# Tuning a nanobody against a Nitrospinota glutaredoxin family protein

The target is a glutaredoxin family protein from Nitrospinota. The site is an exposed β-strand together with its neighbouring helices and loops.

Target sequence: MPITLEILTKKDCCLCDDAKIIIDRVLQDYDARLIITDIESDNDLFEQYKEKIPVLKINEAEHFVFKVHEITLRKKLDKILRQEK

Starting nanobody (VHH): EVQLVESGGGLVQPGGSLRLSCAASGRIFNVARLGWYRQAPGKGRELVAGINVRRGSIGYADSVKGRFTISRDNAKNTLYLQMNSLRPEDTAVYYCAFILEEREGVALIIWYYWGQGTLVTVSS

Predicted starting complex, target first:
């Protein structure tokens, strides 16, 4: 099963754009899928996350809020791959 | 699910040519980006040549421009890399990648698929 990442975002979000760049760069080294979810498309998501974006979830768990750190993300993904072996 | 299988690597003398192939199988839909990457011993993986299907553009790393040509056969779901005028510094494991996109409701899902790699050695 490939690693699933989900980024919770909205339009006109500079931090979200920065995070997407880092995530795309990292995922080019992994078998993974990335779900890009617009919180403005769902009222419950908007109320839950409107002051807490971007959020990066890995396998449904929140791992980053506001900023994604490339080295830390790679370590987390490498750890997940070791445990799934 | 998508599976990628590279072939065409091997040992070749400087100045020689090789053609790499990447056959994709499975449920292949909405291909957004395709590319060849390489990883030399002790170095990170680098993009060599890529096709952006959405923009209809092709890009090459400066180190291979004019020597390598990326191409695609949509009917066969196969990506190619023609490598000419090979140099010792081109020695690496070459990987293909297919990046697919699908929409599920309002969410965009990006799938990153990789092949297992094929070794290219350029040595006299």
């Amino acid at each position: 099963m490939p690693i699933t990442l989900e980024i919770l975002t909205k339009k006109d979000c500079c931090l979200c754009d920065d995070a997407k760049i880092i995530i795309d760069r990292v995922l080019q080294d992994y078998d993974a899928r990335l779900i890009i979810t617009d919180i403005e498309s769902d009222n419950d998501l908007f109320e839950q996350y409107k002051e807490k974006i971007p959020v990066l979830k890995i396998n449904e768990a929140e791992h980053f809020v506001f900023k994604v750190h490339e080295i830390t993300l790679r370590k987390k993904l490498d750890k997940i791959l070791r445990q799934e072996k | 699910e998508v599976q990628l299988v590279e072939s065409g690597g091997g040992l070749v003398q400087p100045g020689g040519s090789l053609r790499l192939s990447c056959a994709a199988s499975g449920r292949i839909f909405n291909v957004a980006r395709l590319g060849w990457y390489r990883q030399a011993p002790g170095k990170g993986r680098e993009l060599v040549a890529g096709i952006n299907v959405r923009r209809g553009s092709i890009g090459y790393a400066d180190s291979v421009k004019g020597r390598f040509t990326i191409s695609r056969d949509n009917a066969k779901n196969t990506l190619y890399l023609q490598m000419n005028s090979l140099r010792p510094e081109d020695t690496a494991v070459y990987y293909c990648a297919f990046i697919l996109e699908e929409r599920e409701g309002v969410a965009l899902i990006i799938w990153y698929y990789w092949g297992q790699g094929t070794l290219v050695t350029v040595s006299s």

Residues are numbered sequentially along each chain, not by an antibody scheme. All structures and binding effects described here are computed; none has been measured.

At the start, the binder's CDR3 lies along the target strand, with Leu108, Ile110 and Tyr112 making backbone hydrogen bonds to target Ile36, Leu34 and Ala32. Binder framework residues Tyr37 and Trp114 meet the region around target Gln28. Each step introduces substitutions into the baseline, the best binder so far, and is judged against it.

## Step 1

What does Ile110→Phe/Trp111→Gln do in CDR3, where Ile110 rests against and pairs backbones with target Leu34, and Trp111 leans on target Arg33?

The pair is predicted to be damaging, and the baseline stays. No reliable binding pose emerges. Phenylalanine may crowd the paired strands, or glutamine may replace the indole poorly, but the effects cannot be separated.

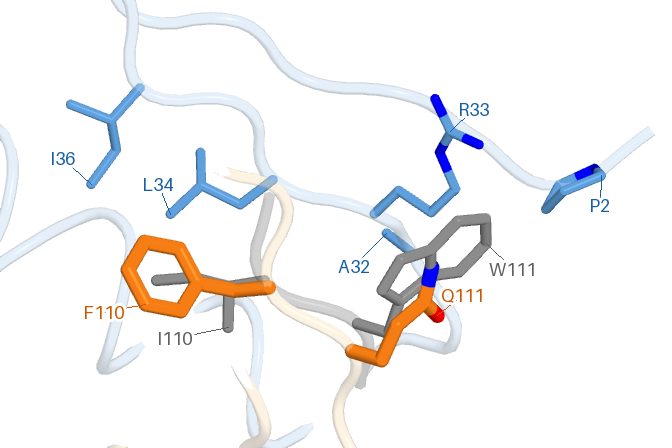
Ile110→Phe/Trp111→Gln near target Arg33, Leu34 and Ile36, with old side chains gray, new ones orange and target residues blue. Each close-up shows one of several predicted models, with close polar atoms joined by dashes; the text goes by what most predictions agree on, which may be fewer bonds.

## Step 2

Besides pairing with target Ala32, binder Tyr112 hydrogen-bonds to target Asp24 and touches Leu27 and Gln28. How does Ile110→Val/Tyr112→Gln fare, which also alters the residue against target Leu34?

This step is predicted to be damaging and is dropped. The complex has no dependable geometry. Both side chains shrink, plausibly leaving too little nonpolar surface against the target's leucines.

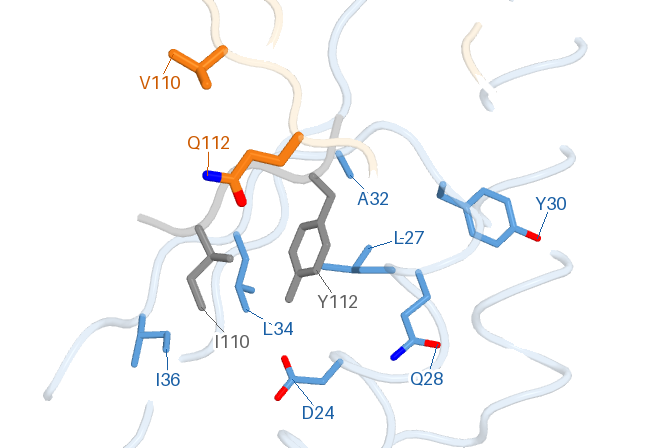
Ile110→Val/Tyr112→Gln with target Asp24, Leu27, Gln28, Ala32 and Leu34.

## Step 3

What follows from Ile109→Leu/Trp111→Leu, given that both original residues touch target Arg33 and Ile109 also reaches target Ile35?

A damaging effect is predicted, so neither is kept. The binder's placement becomes uncertain. Losing isoleucine's strand-favoring β-branch or tryptophan's broad ring could be responsible.

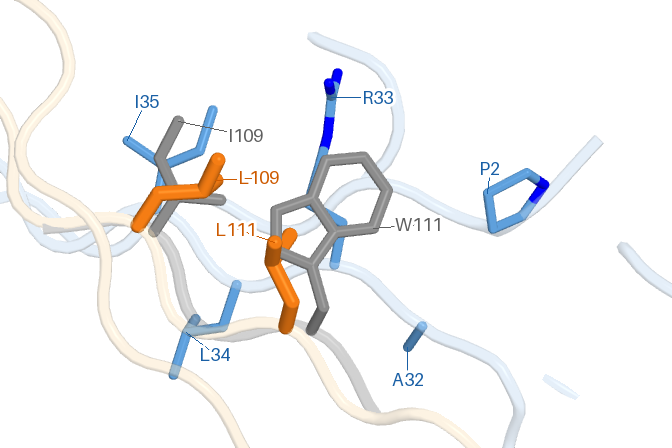
Ile109→Leu/Trp111→Leu beside target Arg33, Leu34 and Ile35.

## Step 4

How does Trp111→Ile perform alone, replacing the ring that lies against target Arg33?

It is predicted to be damaging, leaving the baseline unchanged. No convincing complex forms. An aromatic ring can stack with arginine's positive group, whereas isoleucine probably offers that charge nothing.

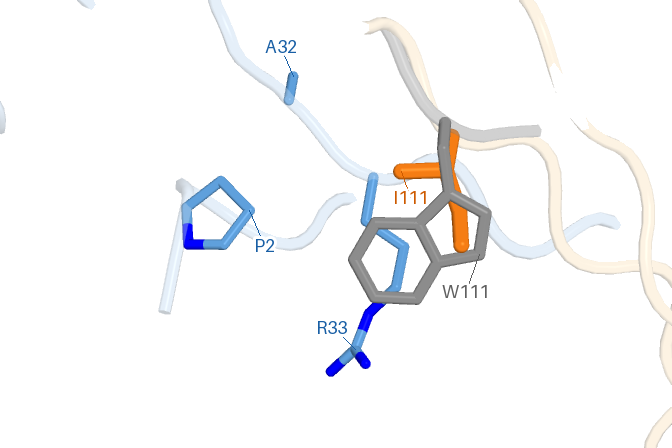
Trp111→Ile near target Pro2, Ala32 and Arg33.

## Step 5

In CDR1, the binder's own Arg33 forms a salt bridge with target Asp24. What is the effect of Arg33→Glu?

The reversal is predicted to be damaging and is discarded. The pose can no longer be trusted, likely because an attraction to target Asp24 becomes a repulsion.

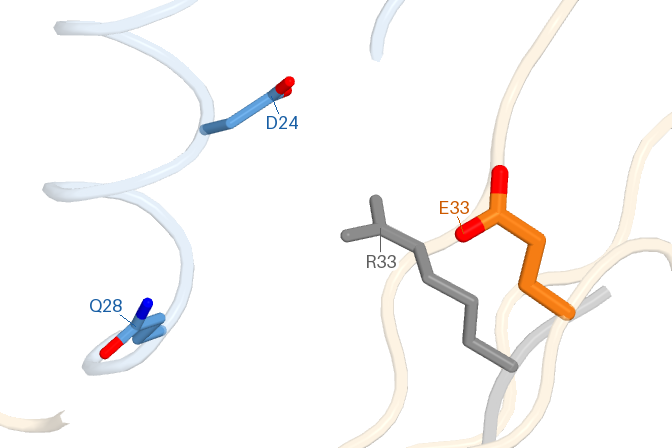
Binder Arg33→Glu facing target Asp24 and Gln28.

## Step 6

What happens with Trp111→Asp, at the position that leans on target Arg33?

This substitution is predicted to be advantageous and enters the baseline. Asp111 still touches target Arg33 and adds a salt bridge to it. Charge complementarity apparently matters more here than size.

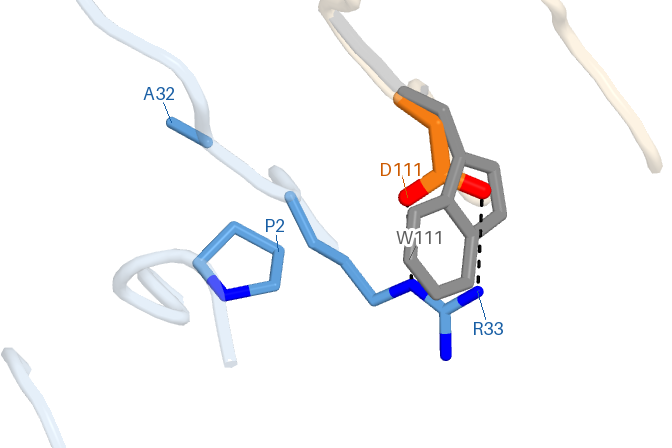
Trp111→Asp near target Pro2, Ala32 and Arg33.

## Step 7

Earlier in CDR3, Val106 touches target Ser41, while Ala107 only grazes target Ile35, Ile36 and Thr37. How does Val106→Phe/Ala107→Arg compare?

The pair is predicted to be advantageous, and both carry forward. Phe106 spreads over target Thr37, Ser41 and Leu45 and gains a backbone hydrogen bond to Asp38. Arg107 lies across target Ile35 and Thr37, although binder Ile109 loses Ile35. Together, the larger side chains seem to extend the interface along the strand.

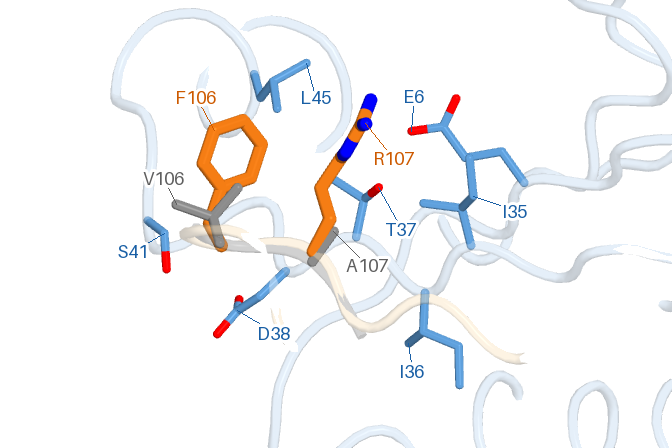
Val106→Phe/Ala107→Arg among target Ile35, Thr37, Asp38, Ser41 and Leu45.

## Step 8

With Arg107 covering target Ile35 and Thr37, and Asp111 bridged to target Arg33, what does Arg107→Leu/Asp111→Leu bring?

It is predicted to be severely damaging, and the baseline stands. The leucines touch the same residues, but the salt bridge disappears, and binder Phe106 loses target Thr37, Asp38 and Leu45. Nonpolar contact alone appears insufficient to hold the loop in place, though neither substitution is isolated.

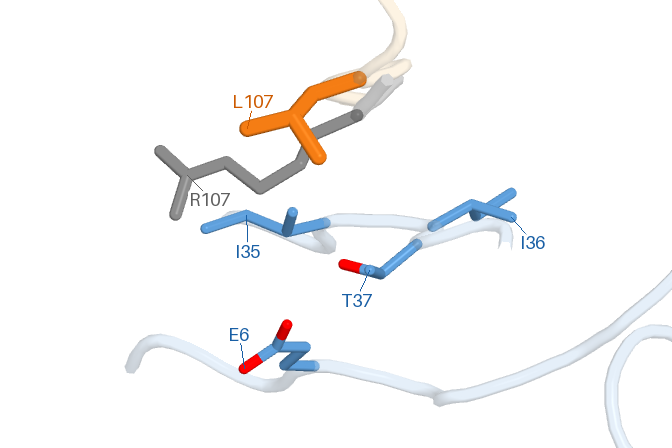
Arg107→Leu with target Glu6, Ile35, Ile36 and Thr37.

## Step 9

Phe106 contacts target Thr37, Asp38, Ser41 and Leu45, and Asp111 pairs with target Arg33. What comes of Phe106→Val/Asp111→Trp, which restores both starting residues?

Reverting is predicted to be damaging and is rejected. Val106 reaches only target Ser41, and Trp111 touches target Arg33 without a salt bridge. Contacts regained by binder Ile109, Tyr112 and Trp114 apparently do not compensate.

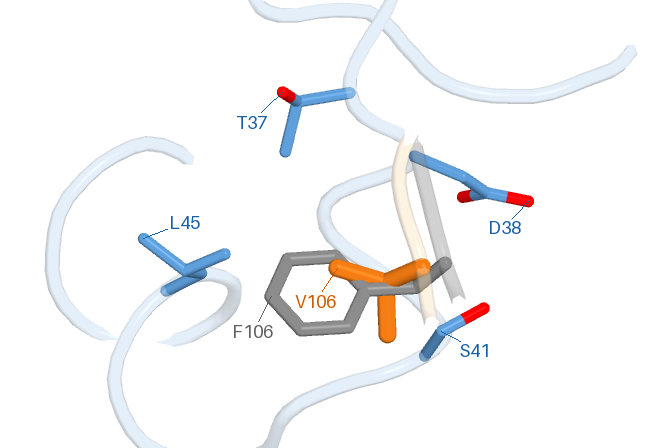
Phe106→Val near target Thr37, Asp38, Ser41 and Leu45.

## Step 10

How does Arg107→Val/Asp111→Trp fare, changing the residues that cover target Ile35 and Thr37 and bridge to target Arg33?

The predicted effect is strongly damaging, so both are set aside. No credible pose remains. Since Trp111 supports a pose in other designs, the short valine may contribute, on top of the lost charge pair.

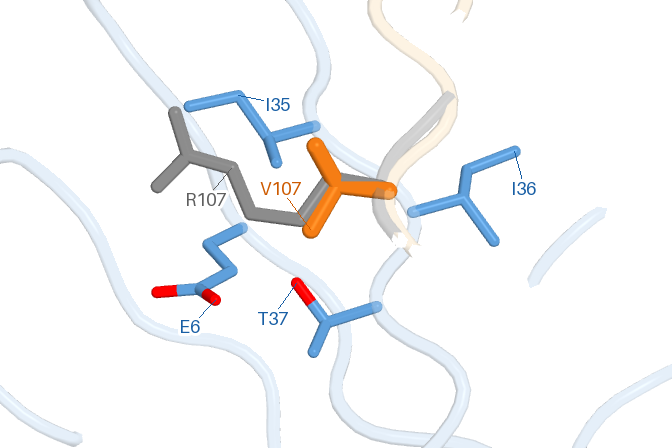
Arg107→Val with target Glu6, Ile35, Ile36 and Thr37.

## Step 11

What does Arg107→His do by itself, at the position lying over target Ile35 and Thr37?

Histidine is predicted to be tolerated, with little difference either way, and the baseline keeps arginine. His107 preserves both contacts and hydrogen-bonds to target Thr37, while binder Tyr112 regains side-on contact with target Ala32. A sizeable polar residue seems able to stand in for arginine here.

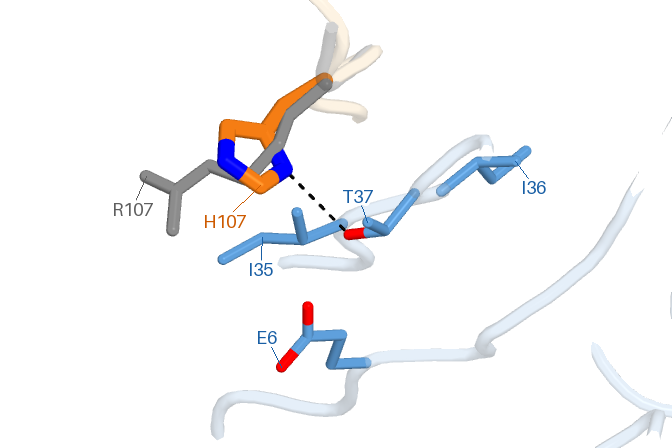
Arg107→His with target Glu6, Ile35, Ile36 and Thr37.

## Step 12

Arg107 covers target Ile35 and Thr37, while Tyr112 engages target Asp24, Leu27 and Ala32. What is the result of Arg107→Gly/Tyr112→Lys?

This combination is predicted to be very damaging and is not retained. The binder finds no well-defined position. Glycine removes a side chain and may loosen the loop, while lysine, though it could attract target Asp24, lacks tyrosine's flat surface.

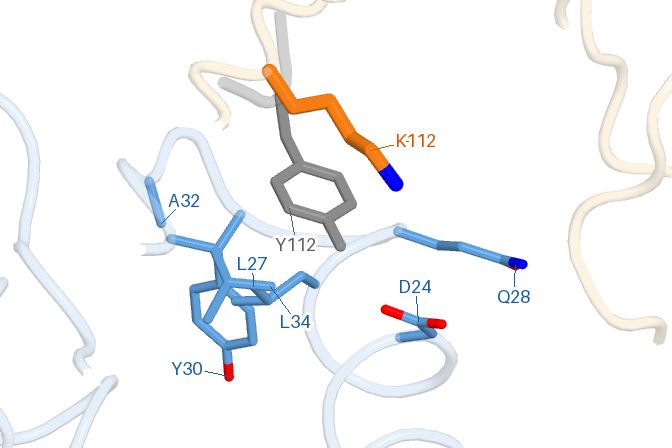
Tyr112→Lys near target Asp24, Leu27, Gln28 and Ala32.

## Step 13

Neither Phe29 in CDR1 nor Glu104 in CDR3 touches the target consistently. What does Phe29→Gly/Glu104→Arg change?

The pair is predicted to be advantageous and joins the baseline. Gly29 remains out of contact, and Arg104 sits near target Arg33, normally an unfavorable meeting of positive charges. However, binder Arg107 gains a salt bridge to target Glu6 and a hydrogen bond to Thr37, and binder Ile109 recovers target Ile35. The benefit may be indirect, through a shift in the loop.

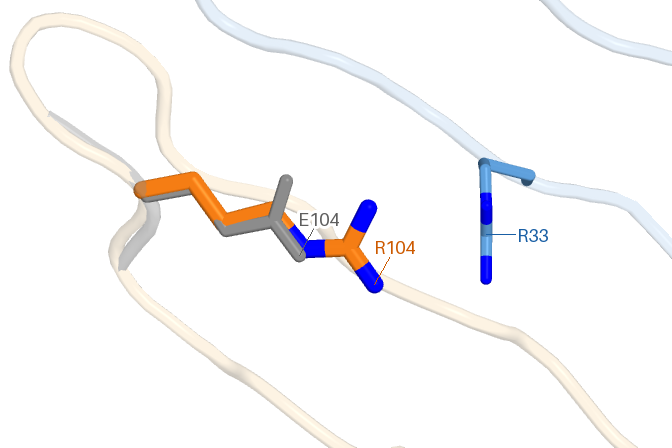
Glu104→Arg near target Arg33.

## Step 14

Ile110 now touches target Leu34 and Ile36 and pairs backbones with Leu34. How does Ile110→Leu compare?

The isomer is predicted to be tolerated, with no clear gain, so isoleucine stays. Leu110 keeps both interactions with target Leu34 but loses Ile36, while binder Tyr112 picks up Leu34. The two similarly sized side chains seem to fill this space about equally well.

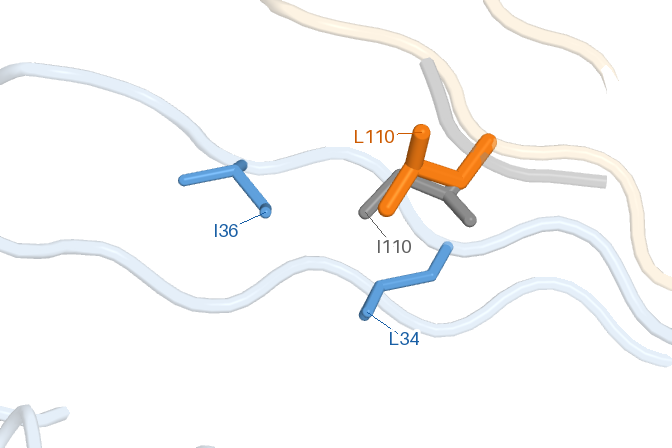
Ile110→Leu against target Leu34 and Ile36.

## Step 15

What about Val31→Thr/Arg55→Glu, at CDR1 and CDR2 positions with no lasting hold on the target?

These substitutions are predicted to be advantageous, and the baseline adopts them. Neither new residue engages the target. Binder Tyr112 gains target Leu34, but binder Arg33 loses its bridge to target Asp24, and binder Ile109 loses target Ile35. The contacts do not explain the improvement.

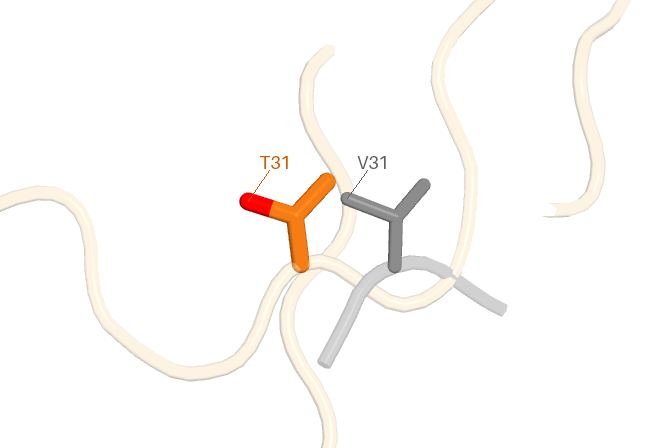
Val31→Thr, with no target residue close enough to draw.

## Step 16

Phe106 now spans target Thr37, Ser41, Asp42 and Leu45 and bonds to the Asp38 backbone; Arg107 engages target Glu6, Ile35 and Thr37. How does Phe106→Gln/Arg107→Lys perform?

A damaging outcome is predicted, and the baseline holds. Lys107 keeps the salt bridge and packing but loses the hydrogen bond to target Thr37. Gln106 hydrogen-bonds to target Ser41 yet gives up the rest of the ring's patch, including the backbone bond. That shrunken footprint is a likely cause, though the substitutions are not separated.

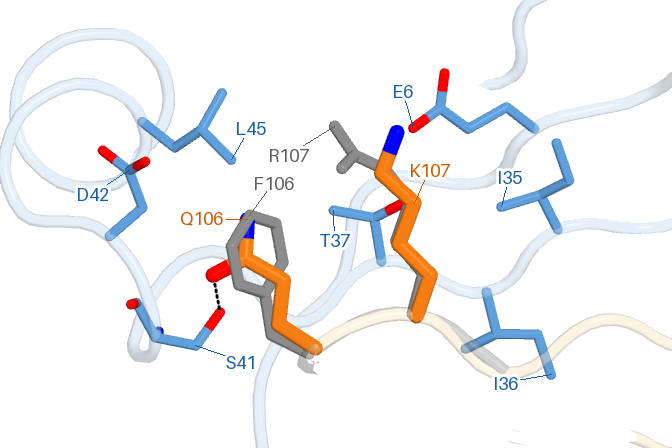
Phe106→Gln/Arg107→Lys among target Glu6, Ile35, Thr37, Ser41, Asp42 and Leu45.

## Step 17

Arg54 in CDR2 has no regular target partner, while Ile110 rests against and pairs with target Leu34. What does Arg54→Leu/Ile110→Val do?

It is predicted to be damaging, and neither substitution stays. Leu54 remains out of contact. Val110 keeps the backbone bond but no longer packs against target Leu34, and binder Tyr113 loses target Met1. The binder's Arg33 and Ile109 recover their lost contacts, apparently to no avail. Valine may be too short, although an effect of Leu54 cannot be excluded.

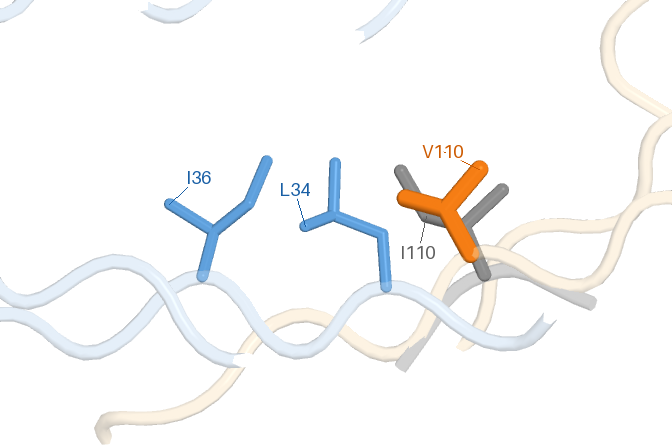
Ile110→Val near target Leu34 and Ile36.

## The resulting design

The best design comes from step 15 and carries Phe29→Gly/Val31→Thr/Arg55→Glu/Glu104→Arg/Val106→Phe/Ala107→Arg/Trp111→Asp. It is predicted to bind far better than the start, with moderate confidence in the modelled interface.

Final sequence: EVQLVESGGGLVQPGGSLRLSCAASGRIGNTARLGWYRQAPGKGRELVAGINVREGSIGYADSVKGRFTISRDNAKNTLYLQMNSLRPEDTAVYYCAFILEERRGFRLIIDYYWGQGTLVTVSS

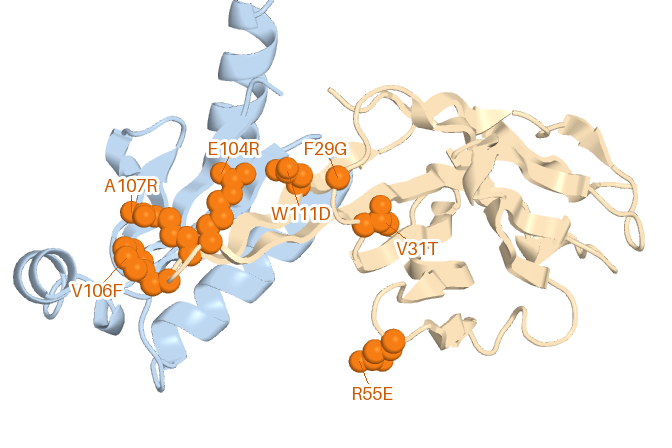
The final complex, with the target pale blue, the binder pale orange and side chains that differ from the start as orange spheres.

## What this target wants from a binder

The predictions favor a CDR3 that pairs with the target's backbone, with binder positions 106, 108, 110 and 112 meeting target Asp38, Ile36, Leu34 and Ala32. In the framework, binder Arg45 bridges to target Asp29, and Trp114 rests against target Gln28.

The clearest side-chain preference is aspartate at binder position 111, opposite target Arg33. Position 110 suits isoleucine or leucine against target Leu34. Paired substitutions suggest phenylalanine at 106, reaching target Leu45, and tyrosine at 112, between target Asp24 and the nearby leucines. Position 107 favors a sizeable polar residue over target Ile35 and Thr37: histidine is tolerated, and arginine can also reach target Glu6.

The predictions argue against aliphatic residues at binder position 111 and against glutamate at binder position 33, facing target Asp24, even though the original salt bridge there appears dispensable. Less certainly, they discourage shrinking positions 106, 110 or 112, or placing a nonpolar residue or glycine at 107 in place of arginine. Positions without direct contacts can also improve predicted binding, for reasons the interface does not always reveal.